The target was an EthD family reductase from Burkholderiaceae.

Target sequence: MYKLIAIYVRPEDPARFQNYLVETHLPLVARFPGLQAMHYSVAIHAGEDDKPFAVVECEFANEKALRDALSSPEGKIAAADVENYATAGVSILTYEPRTFPLTPTTGGRHEQRIGK

Starting minibinder sequence: SEVQRRLDKTQAQYGASQRAHVAQLAQAERELGGDEMKMAKDLVNAIFDFLDLFYENRIARLKRELAAQ

Predicted complex (target, then binder):
């Protein structure tokens, strides 16, 4: 699995940003070849005032899928569209998530009974 | 002017992005070899090519707005 995170600085017109992002930009990103999942927030909470305004998270099967998406016609269309709403700027992070194994709870059983 | 201030800020951000591009390619060359290095550099180039389109389009728009003042 490989992820891309777009982090947006507070724009000059936050209401316009939110409407444009959801109604225009994210539909363009949704066309990316190999996109498996996309999540976003325009309601960021942090322990300090200097925080991102919005975050968009995209998930791909692997590094090649992400690279191919960014280099695709769909990727180029989305790149050209960013300046239409992200007036204060954007940062991009990419990474391969590492899985940390979770310890099962002691009360859990995976055997289930139906009808009792 | 406000347009000039935004243009100056965007040009500075683009400059920082271009330096980061060069630095990340150099880091891949120092830390990796062979196919791993090539794959890392290809991803770095795809990310920064994406960002270059954003910066180039925004700078062009701000320059047009400045010329219209």
């Amino acid at each position: 699995m490989y992820k891309l995170i777009a982090i947006y600085v507070r724009p000059e017109d936050p209401a316009r940003f939110q409407n444009y992002l959801v109604e225009t930009h994210l539909p363009l990103v949704a066309r990316f070849p190999g996109l498996q999942a996309m999540h976003y927030s325009v309601a960021i909470h942090a322990g300090e005032d200097d925080k991102p305004f919005a975050v968009v998270e995209c998930e791909f099967a692997n590094e090649k899928a992400l690279r191919d998406a960014l280099s695709s016609p769909e990727g180029k269309i989305a790149a050209a569209d960013v300046e239409n709403y992200a007036t204060a700027g954007v940062s991009i992070l990419t990474y391969e998530p590492r899985t940390f194994p979770l310890t099962p709870t002691t009360g859990g059983r995976h055997e289930q009974r139906i009808g009792k | 002017s406000e347009v000039q201030r935004r243009l100056d800020k965007t040009q500075a951000q683009y400059g920082a992005s271009q330096r980061a591009h060069v630095a990340q390619l150099a880091q891949a060359e120092r830390e990796l070899g062979g196919d791993e290095m090539k794959m890392a550099k290809d991803l770095v180039n795809a990310i920064f090519d994406f960002l270059d389109l954003f910066y180039e389009n925004r700078i062009a728009r701000l320059k047009r707005e400045l010329a219209a003042q």

All structures and binding effects described here were predicted by computation, and none was measured in an experiment.

The first round made the change p.Asp42Phe in the binder's second helix, which was predicted to weaken binding. Asp42 had rested against target Arg67, placing a negative side chain beside a positive one. With phenylalanine, the binder could not be placed reliably on the target, so its new contacts were unknown. Exchanging a complementary charge for a bulky ring was a plausible cause. The starting design remained the incumbent, the best design so far and the basis for the next change.

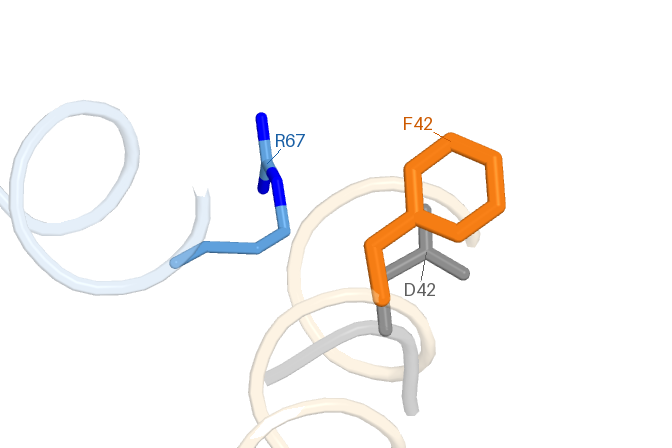
Close-up of p.Asp42Phe, with the binder's old side chain in gray, its new one in orange and target Arg67 in blue. Here and below, any dashes link polar atoms that lie close in one sampled model; the text follows the consensus of the predictions, so the two can differ.

In the second round, p.Asn57Val left predicted binding about the same. Asn57, farther along the second helix, had touched target Glu83, and valine touched both Glu83 and Ala80. Binder Arg58 gained a salt bridge to target Glu83, but binder Arg61 lost its hydrogen bond to target Asn84, and some packing against target Glu12 and Val90 disappeared. The gains and losses may have cancelled, and the change was not kept.

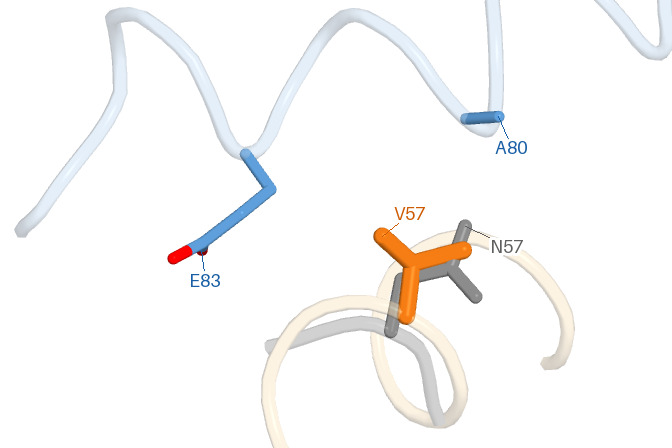
The binder change p.Asn57Val beside target Ala80 and Glu83.

Next came p.Leu51Trp, which was predicted to destabilize the complex. Leu51, in the middle of the second helix, had made a hydrophobic contact with Ile92 on a target strand. The tryptophan variant gave no dependable bound structure, perhaps because the much larger indole ring had too little room between helix and strand. Leucine stayed.

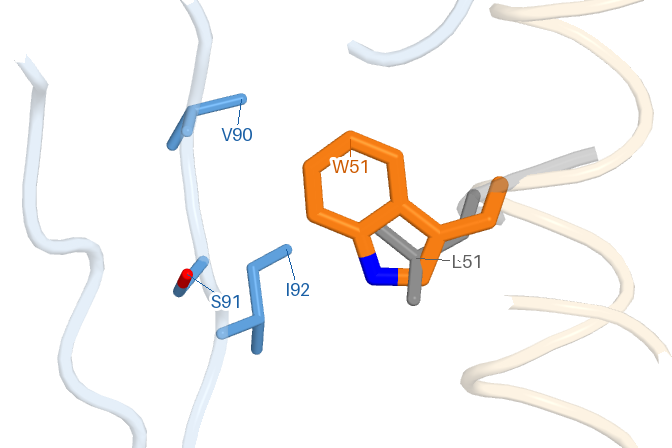
The binder change p.Leu51Trp with target Val90, Ser91 and Ile92.

Round four tested p.Ala46Arg, and weaker binding was predicted. The methyl group of binder Ala46 had fitted against Arg67 and Leu70 on a target helix. The position of the variant on the target was uncertain, but a long, positive side chain could have crowded this site and repelled Arg67. The incumbent was unchanged.

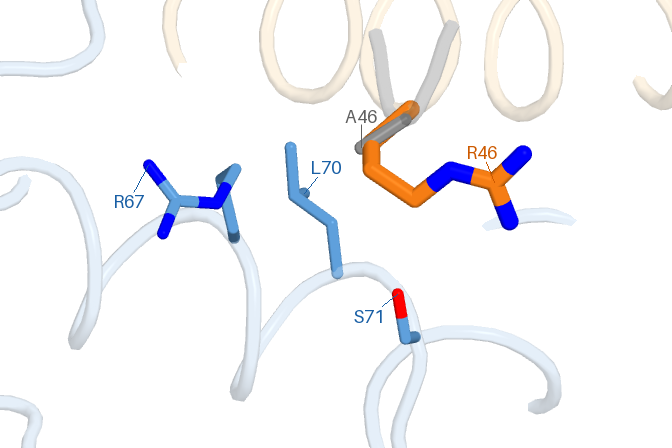
The binder change p.Ala46Arg near target Arg67, Leu70 and Ser71.

The fifth round introduced p.Leu43Phe, a change predicted to destabilize the complex. Leu43, early in the second helix, had nestled among target Tyr2, Glu63, Leu66 and Arg67. Phenylalanine preserved the hydrophobic character, yet no trustworthy arrangement of the complex emerged. This suggested that the site was sensitive to size and shape, suiting a branched aliphatic group better than a flat ring. Leucine was retained.

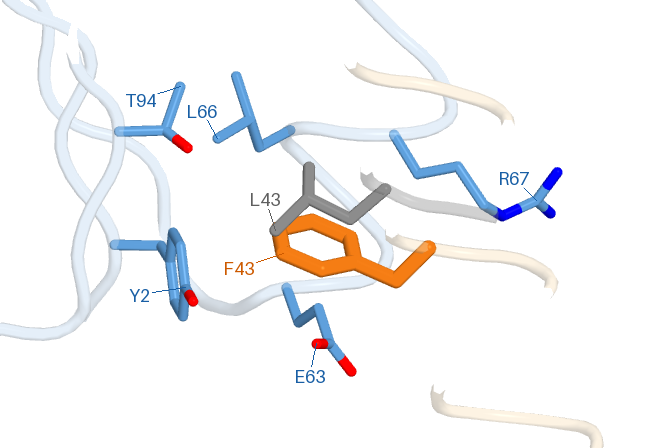
The binder change p.Leu43Phe among target Tyr2, Glu63, Leu66, Arg67 and Thr94.

At the same position, p.Leu43Glu in round six was predicted to weaken binding greatly. No new contacts could be assigned with confidence. A glutamate in place of leucine would probably have given up nonpolar packing with target Tyr2 and Leu66 while partly burying a negative charge near target Glu63. The change was discarded.

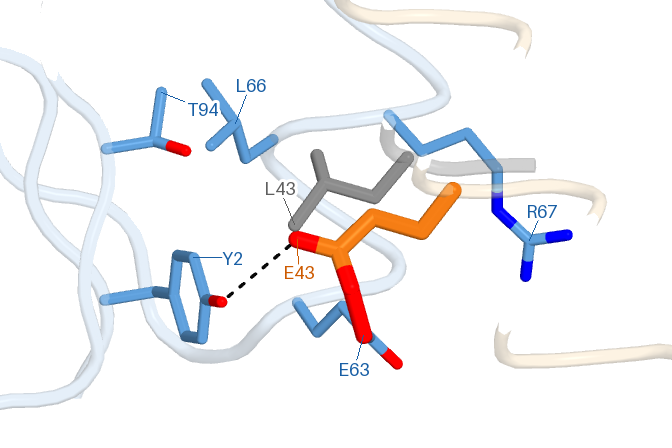
The binder change p.Leu43Glu with target Tyr2, Glu63, Leu66, Arg67 and Thr94.

Round seven made the change p.Arg58Lys, and the complex was predicted to be less stable. Arg58, late in the second helix, had lain against Thr87 in a target loop and formed a hydrogen bond to its backbone. How the lysine variant sat on the target was unresolved. Since the positive charge was conserved, the longer reach and hydrogen-bonding geometry of arginine may have been what mattered. Arginine stayed.

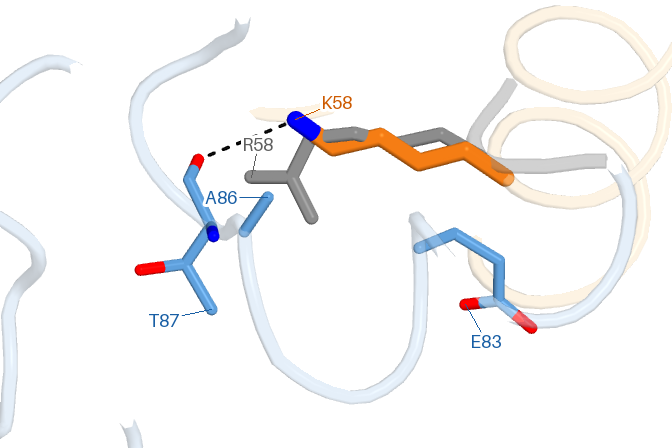
The binder change p.Arg58Lys near target Glu83, Ala86 and Thr87.

The eighth round tried p.Leu43Tyr, which was predicted to weaken binding. Leucine's fit against target Tyr2, Glu63, Leu66 and Arg67 gave way to a model too uncertain to interpret. As with phenylalanine, an aromatic ring seemed a poor match for the available space, and the incumbent stood.

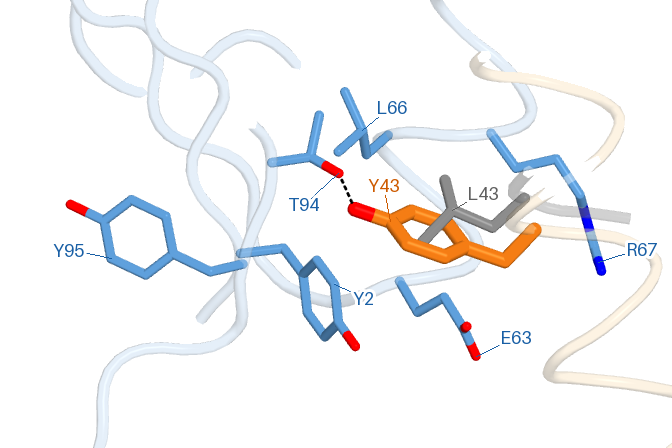
The binder change p.Leu43Tyr among target Tyr2, Glu63, Leu66, Arg67, Thr94 and Tyr95.

With p.Phe54Leu in round nine, the predicted stability of the complex was essentially unchanged. Phe54 on the second helix had contacted target Val82, Glu83 and Val90. Leucine still reached the valines but not Glu83, while binder Phe50 and Asn57 picked up contacts with target Gly75 and Ala80, respectively. A smaller hydrophobic side chain could apparently supply much of the same packing. The change was not carried forward.

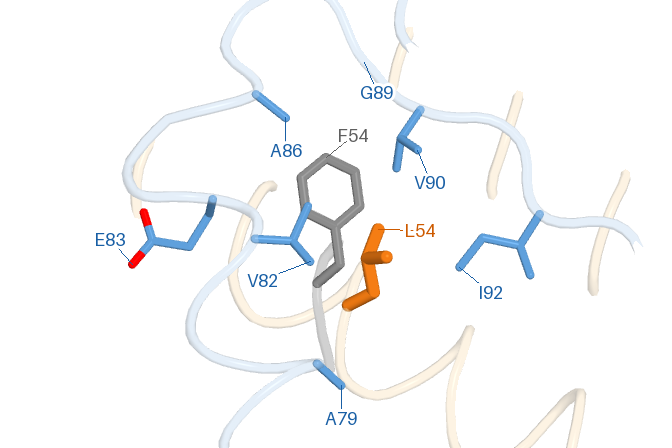
The binder change p.Phe54Leu with nearby target residues, including Val82, Glu83 and Val90.

Round ten examined p.Asp42Glu, which had no appreciable effect on predicted binding. Like aspartate, glutamate lay against target Arg67, and it also formed a salt bridge with that residue. Binder Phe54 gained a contact with target Gly89. These additions brought no clear benefit, possibly because ordering a longer side chain and stripping water from the charges offset their attraction. Aspartate remained.

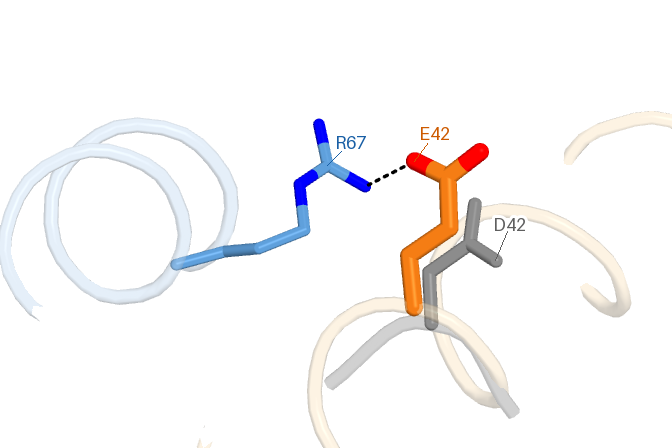
The binder change p.Asp42Glu beside target Arg67.

In round eleven, p.Phe54Arg was predicted to destabilize the complex severely. The phenyl ring had covered target Val82 and Val90, whereas the arginine variant had no well-defined placement. Although target Glu83 offered an opposite charge nearby, putting a guanidinium group against the valines was probably too costly. The change was rejected.

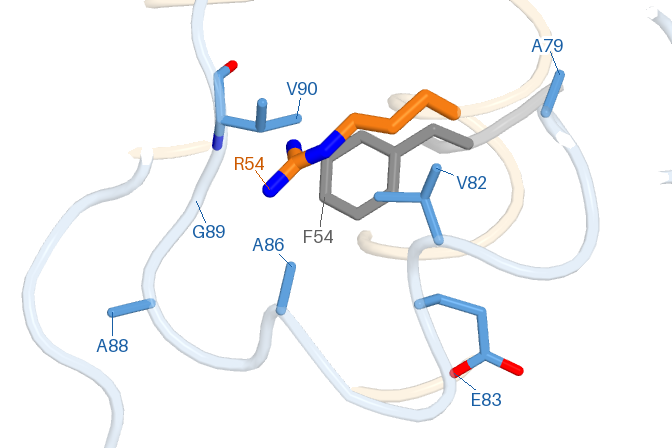
The binder change p.Phe54Arg with surrounding target residues, including Val82, Glu83 and Val90.

In round twelve, p.Phe54Tyr was predicted to strengthen binding greatly. Tyrosine preserved the ring's contacts with target Val82, Glu83 and Val90 and extended to the loop residues Ala86 and Gly89, forming hydrogen bonds with their backbone. Elsewhere, binder Ile47 gained a contact with target Ile92, and binder Arg58 gained a salt bridge to target Glu12 and a contact with Glu83.

A tyrosine hydroxyl can both donate and accept hydrogen bonds, so it probably anchored the loop while the ring maintained the hydrophobic packing. That reading also fitted leucine, which offered packing alone, and arginine, which was polar but poorly suited to the valines. The Tyr54 variant became the incumbent.

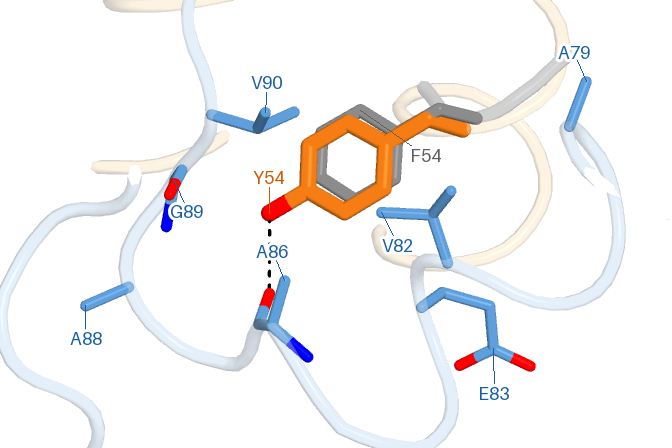
The binder change p.Phe54Tyr with target residues including Val82, Glu83, Ala86, Gly89 and Val90.

Round thirteen moved to the binder's first helix with p.Arg6Lys, and predicted binding stayed level with that of the new incumbent. Arg6 had both packed against target Glu12 and formed a salt bridge with it. Lysine kept only the salt bridge, suggesting that a positive charge sufficed here, in contrast to binder position 58. Arg6 was retained.

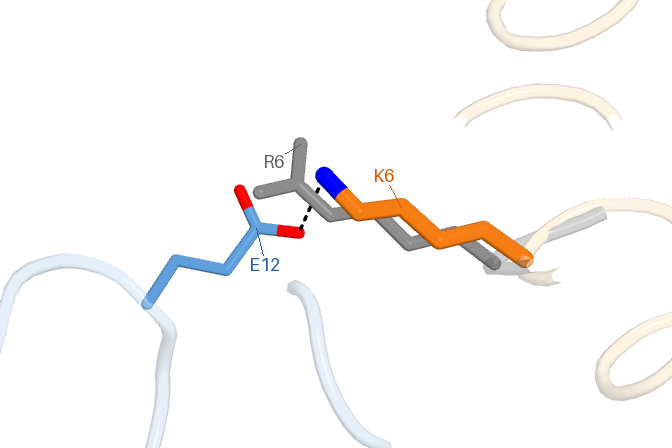
The binder change p.Arg6Lys beside target Glu12.

The change in round fourteen, p.Leu53Ile, was predicted to stabilize the complex. In the incumbent, Leu53 on the second helix had met Ala79 and Ala80 on a target helix. Isoleucine held those contacts and also reached target Lys76. Because the two side chains are isomers, the benefit probably came from shape, with a branch nearer the backbone fitting this surface more closely. Ile53 was carried forward alongside Tyr54.

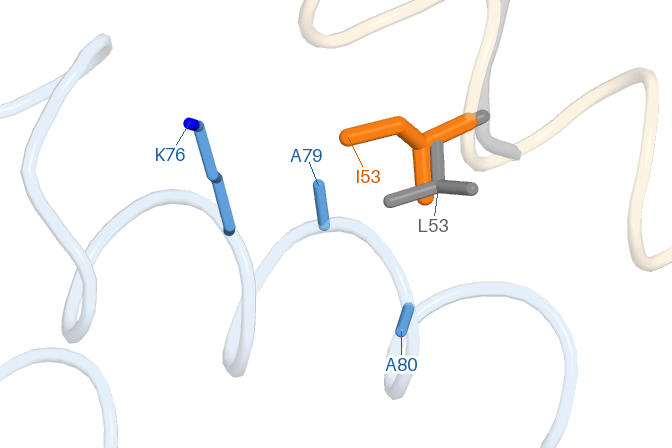
The binder change p.Leu53Ile with target Lys76, Ala79 and Ala80.

Round fifteen tested p.Met39Gly, which was predicted to be roughly neutral for binding. Met39, near the start of the second helix, had only grazed target Glu63 and Arg67, and glycine was similarly peripheral. The methionine side chain therefore seemed to contribute little in this design. The incumbent kept Met39.

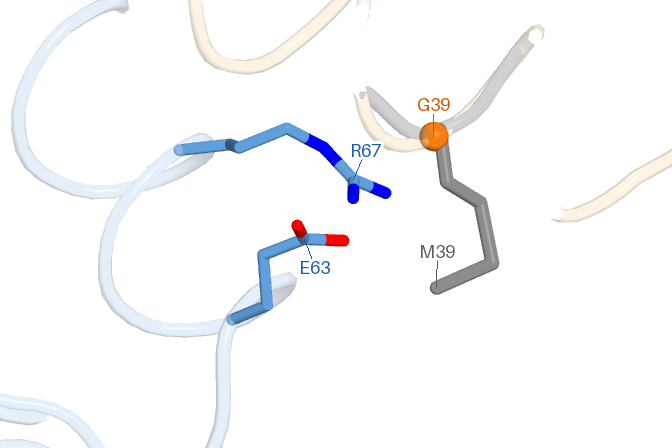
The binder change p.Met39Gly near target Glu63 and Arg67.

For p.Ile47Val in round sixteen, stronger binding was predicted. Ile47 on the second helix had touched the target strand residues Ile92 and Thr94, whereas valine touched only Ile92. Binder Met39 gained a contact with target Lys64, and binder Ile53 lost its contact with target Lys76. The contacts alone did not explain the improvement, although a smaller side chain may have let the helix settle more comfortably. Val47 joined Ile53 and Tyr54 in the incumbent.

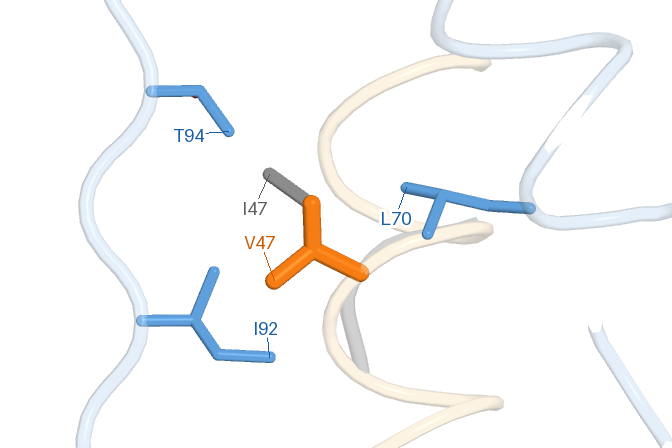
The binder change p.Ile47Val with target Leu70, Ile92 and Thr94.

Round seventeen introduced p.Ala46Met, which was predicted to destabilize the complex substantially. Methionine retained alanine's contacts with target Arg67 and Leu70 and added Ser71. However, binder Met39 lost its packing against target Glu63 and Lys64, as did binder Asp42 against target Arg67. The longer side chain may have wedged this end of the helix away from the target, consistent with the earlier result for arginine. Alanine stayed.

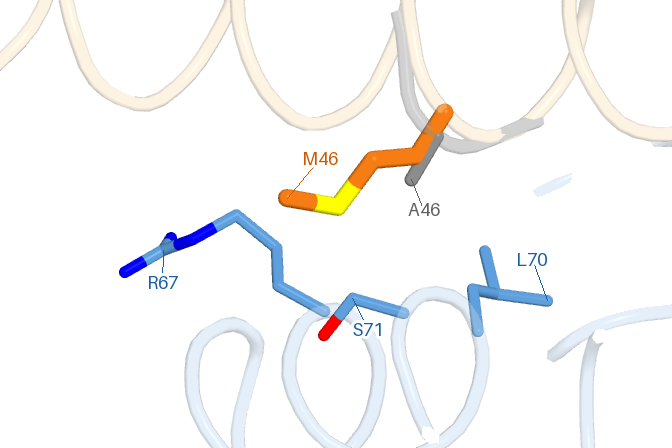
The binder change p.Ala46Met near target Arg67, Leu70 and Ser71.

Round eighteen applied p.Leu43Tyr again, now to the incumbent carrying Val47, Ile53 and Tyr54, and much weaker binding was predicted. Tyrosine kept leucine's contacts with target Tyr2, Glu63 and Leu66 and formed a hydrogen bond to Thr94, but no longer lay against Arg67. Binder Gln13 lost its hydrogen bond to the backbone of target Ala88, and binder Met39 lost its packing against target Glu63 and Lys64. New contacts from binder Phe50 to target Gly75 and from binder Ile53 to target Lys76 did not compensate. The ring probably shifted the binder at a cost greater than its hydrogen bond could repay, and the change was not kept.

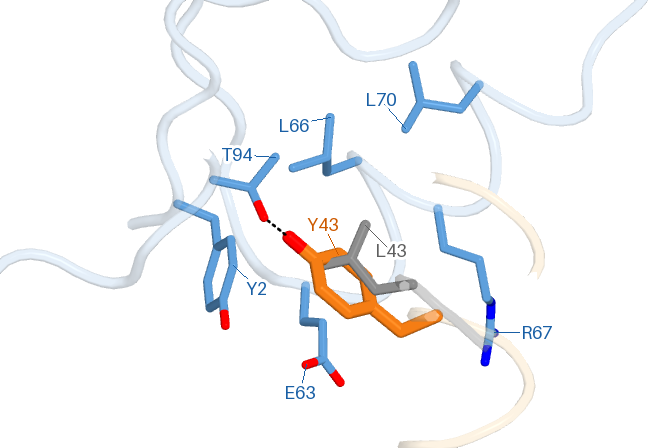
The binder change p.Leu43Tyr among target Tyr2, Glu63, Leu66, Arg67, Leu70 and Thr94.

The best design of the series combined p.Ile47Val, p.Leu53Ile and p.Phe54Tyr. It was predicted to bind far more strongly than the starting design, and its interface was modelled with confidence.

Final minibinder sequence: SEVQRRLDKTQAQYGASQRAHVAQLAQAERELGGDEMKMAKDLVNAVFDFLDIYYENRIARLKRELAAQ

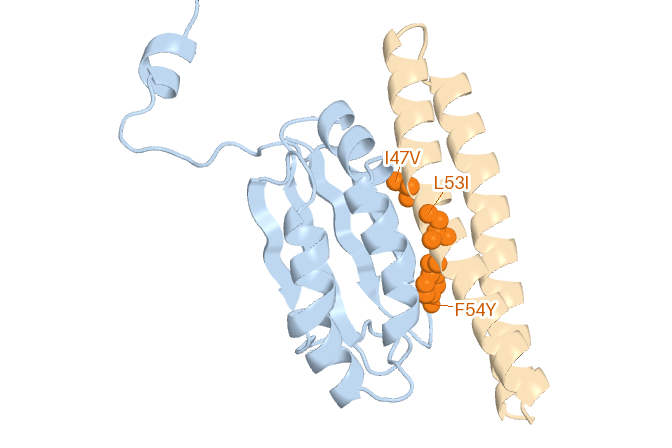
The whole final complex, with the target in pale blue, the binder in pale orange and the side chains that differ from the start as orange spheres.

Overall, the predictions favored a binder helix with a closely fitted hydrophobic face. Binder Leu43, Ala46, Val47, Phe50, Leu51 and Ile53 formed that face, covering target Tyr2 and Ile92 and the helical surface that included Leu66, Leu70 and Ala79. Phe50 was central to it, though never varied. Among the residues tried, the preferences were leucine at 43 and 51, a small alanine at 46, and the beta-branched valine and isoleucine at 47 and 53, respectively. The largest predicted gain came from tyrosine at 54, whose ring covered target Val82 and Val90 while its hydroxyl reached the backbone of Ala86 and Gly89.

Around this core, the favored design matched the target's charges and backbone groups. Either acidic residue served at binder position 42, opposite target Arg67, and either arginine or lysine served at position 6, opposite target Glu12. Arginine was preferred at binder position 58, where it engaged target Glu12, Glu83 and Thr87. Binder Arg61 bonded to target Glu83 and Asn84, and binder Gln13 to the backbone of target Ala88, although neither was tested. The predictions disfavored charge at the hydrophobic binder positions, as with glutamate at 43 or arginine at 54, along with long side chains at 46 and bulky aromatic rings at 42, 43 and 51.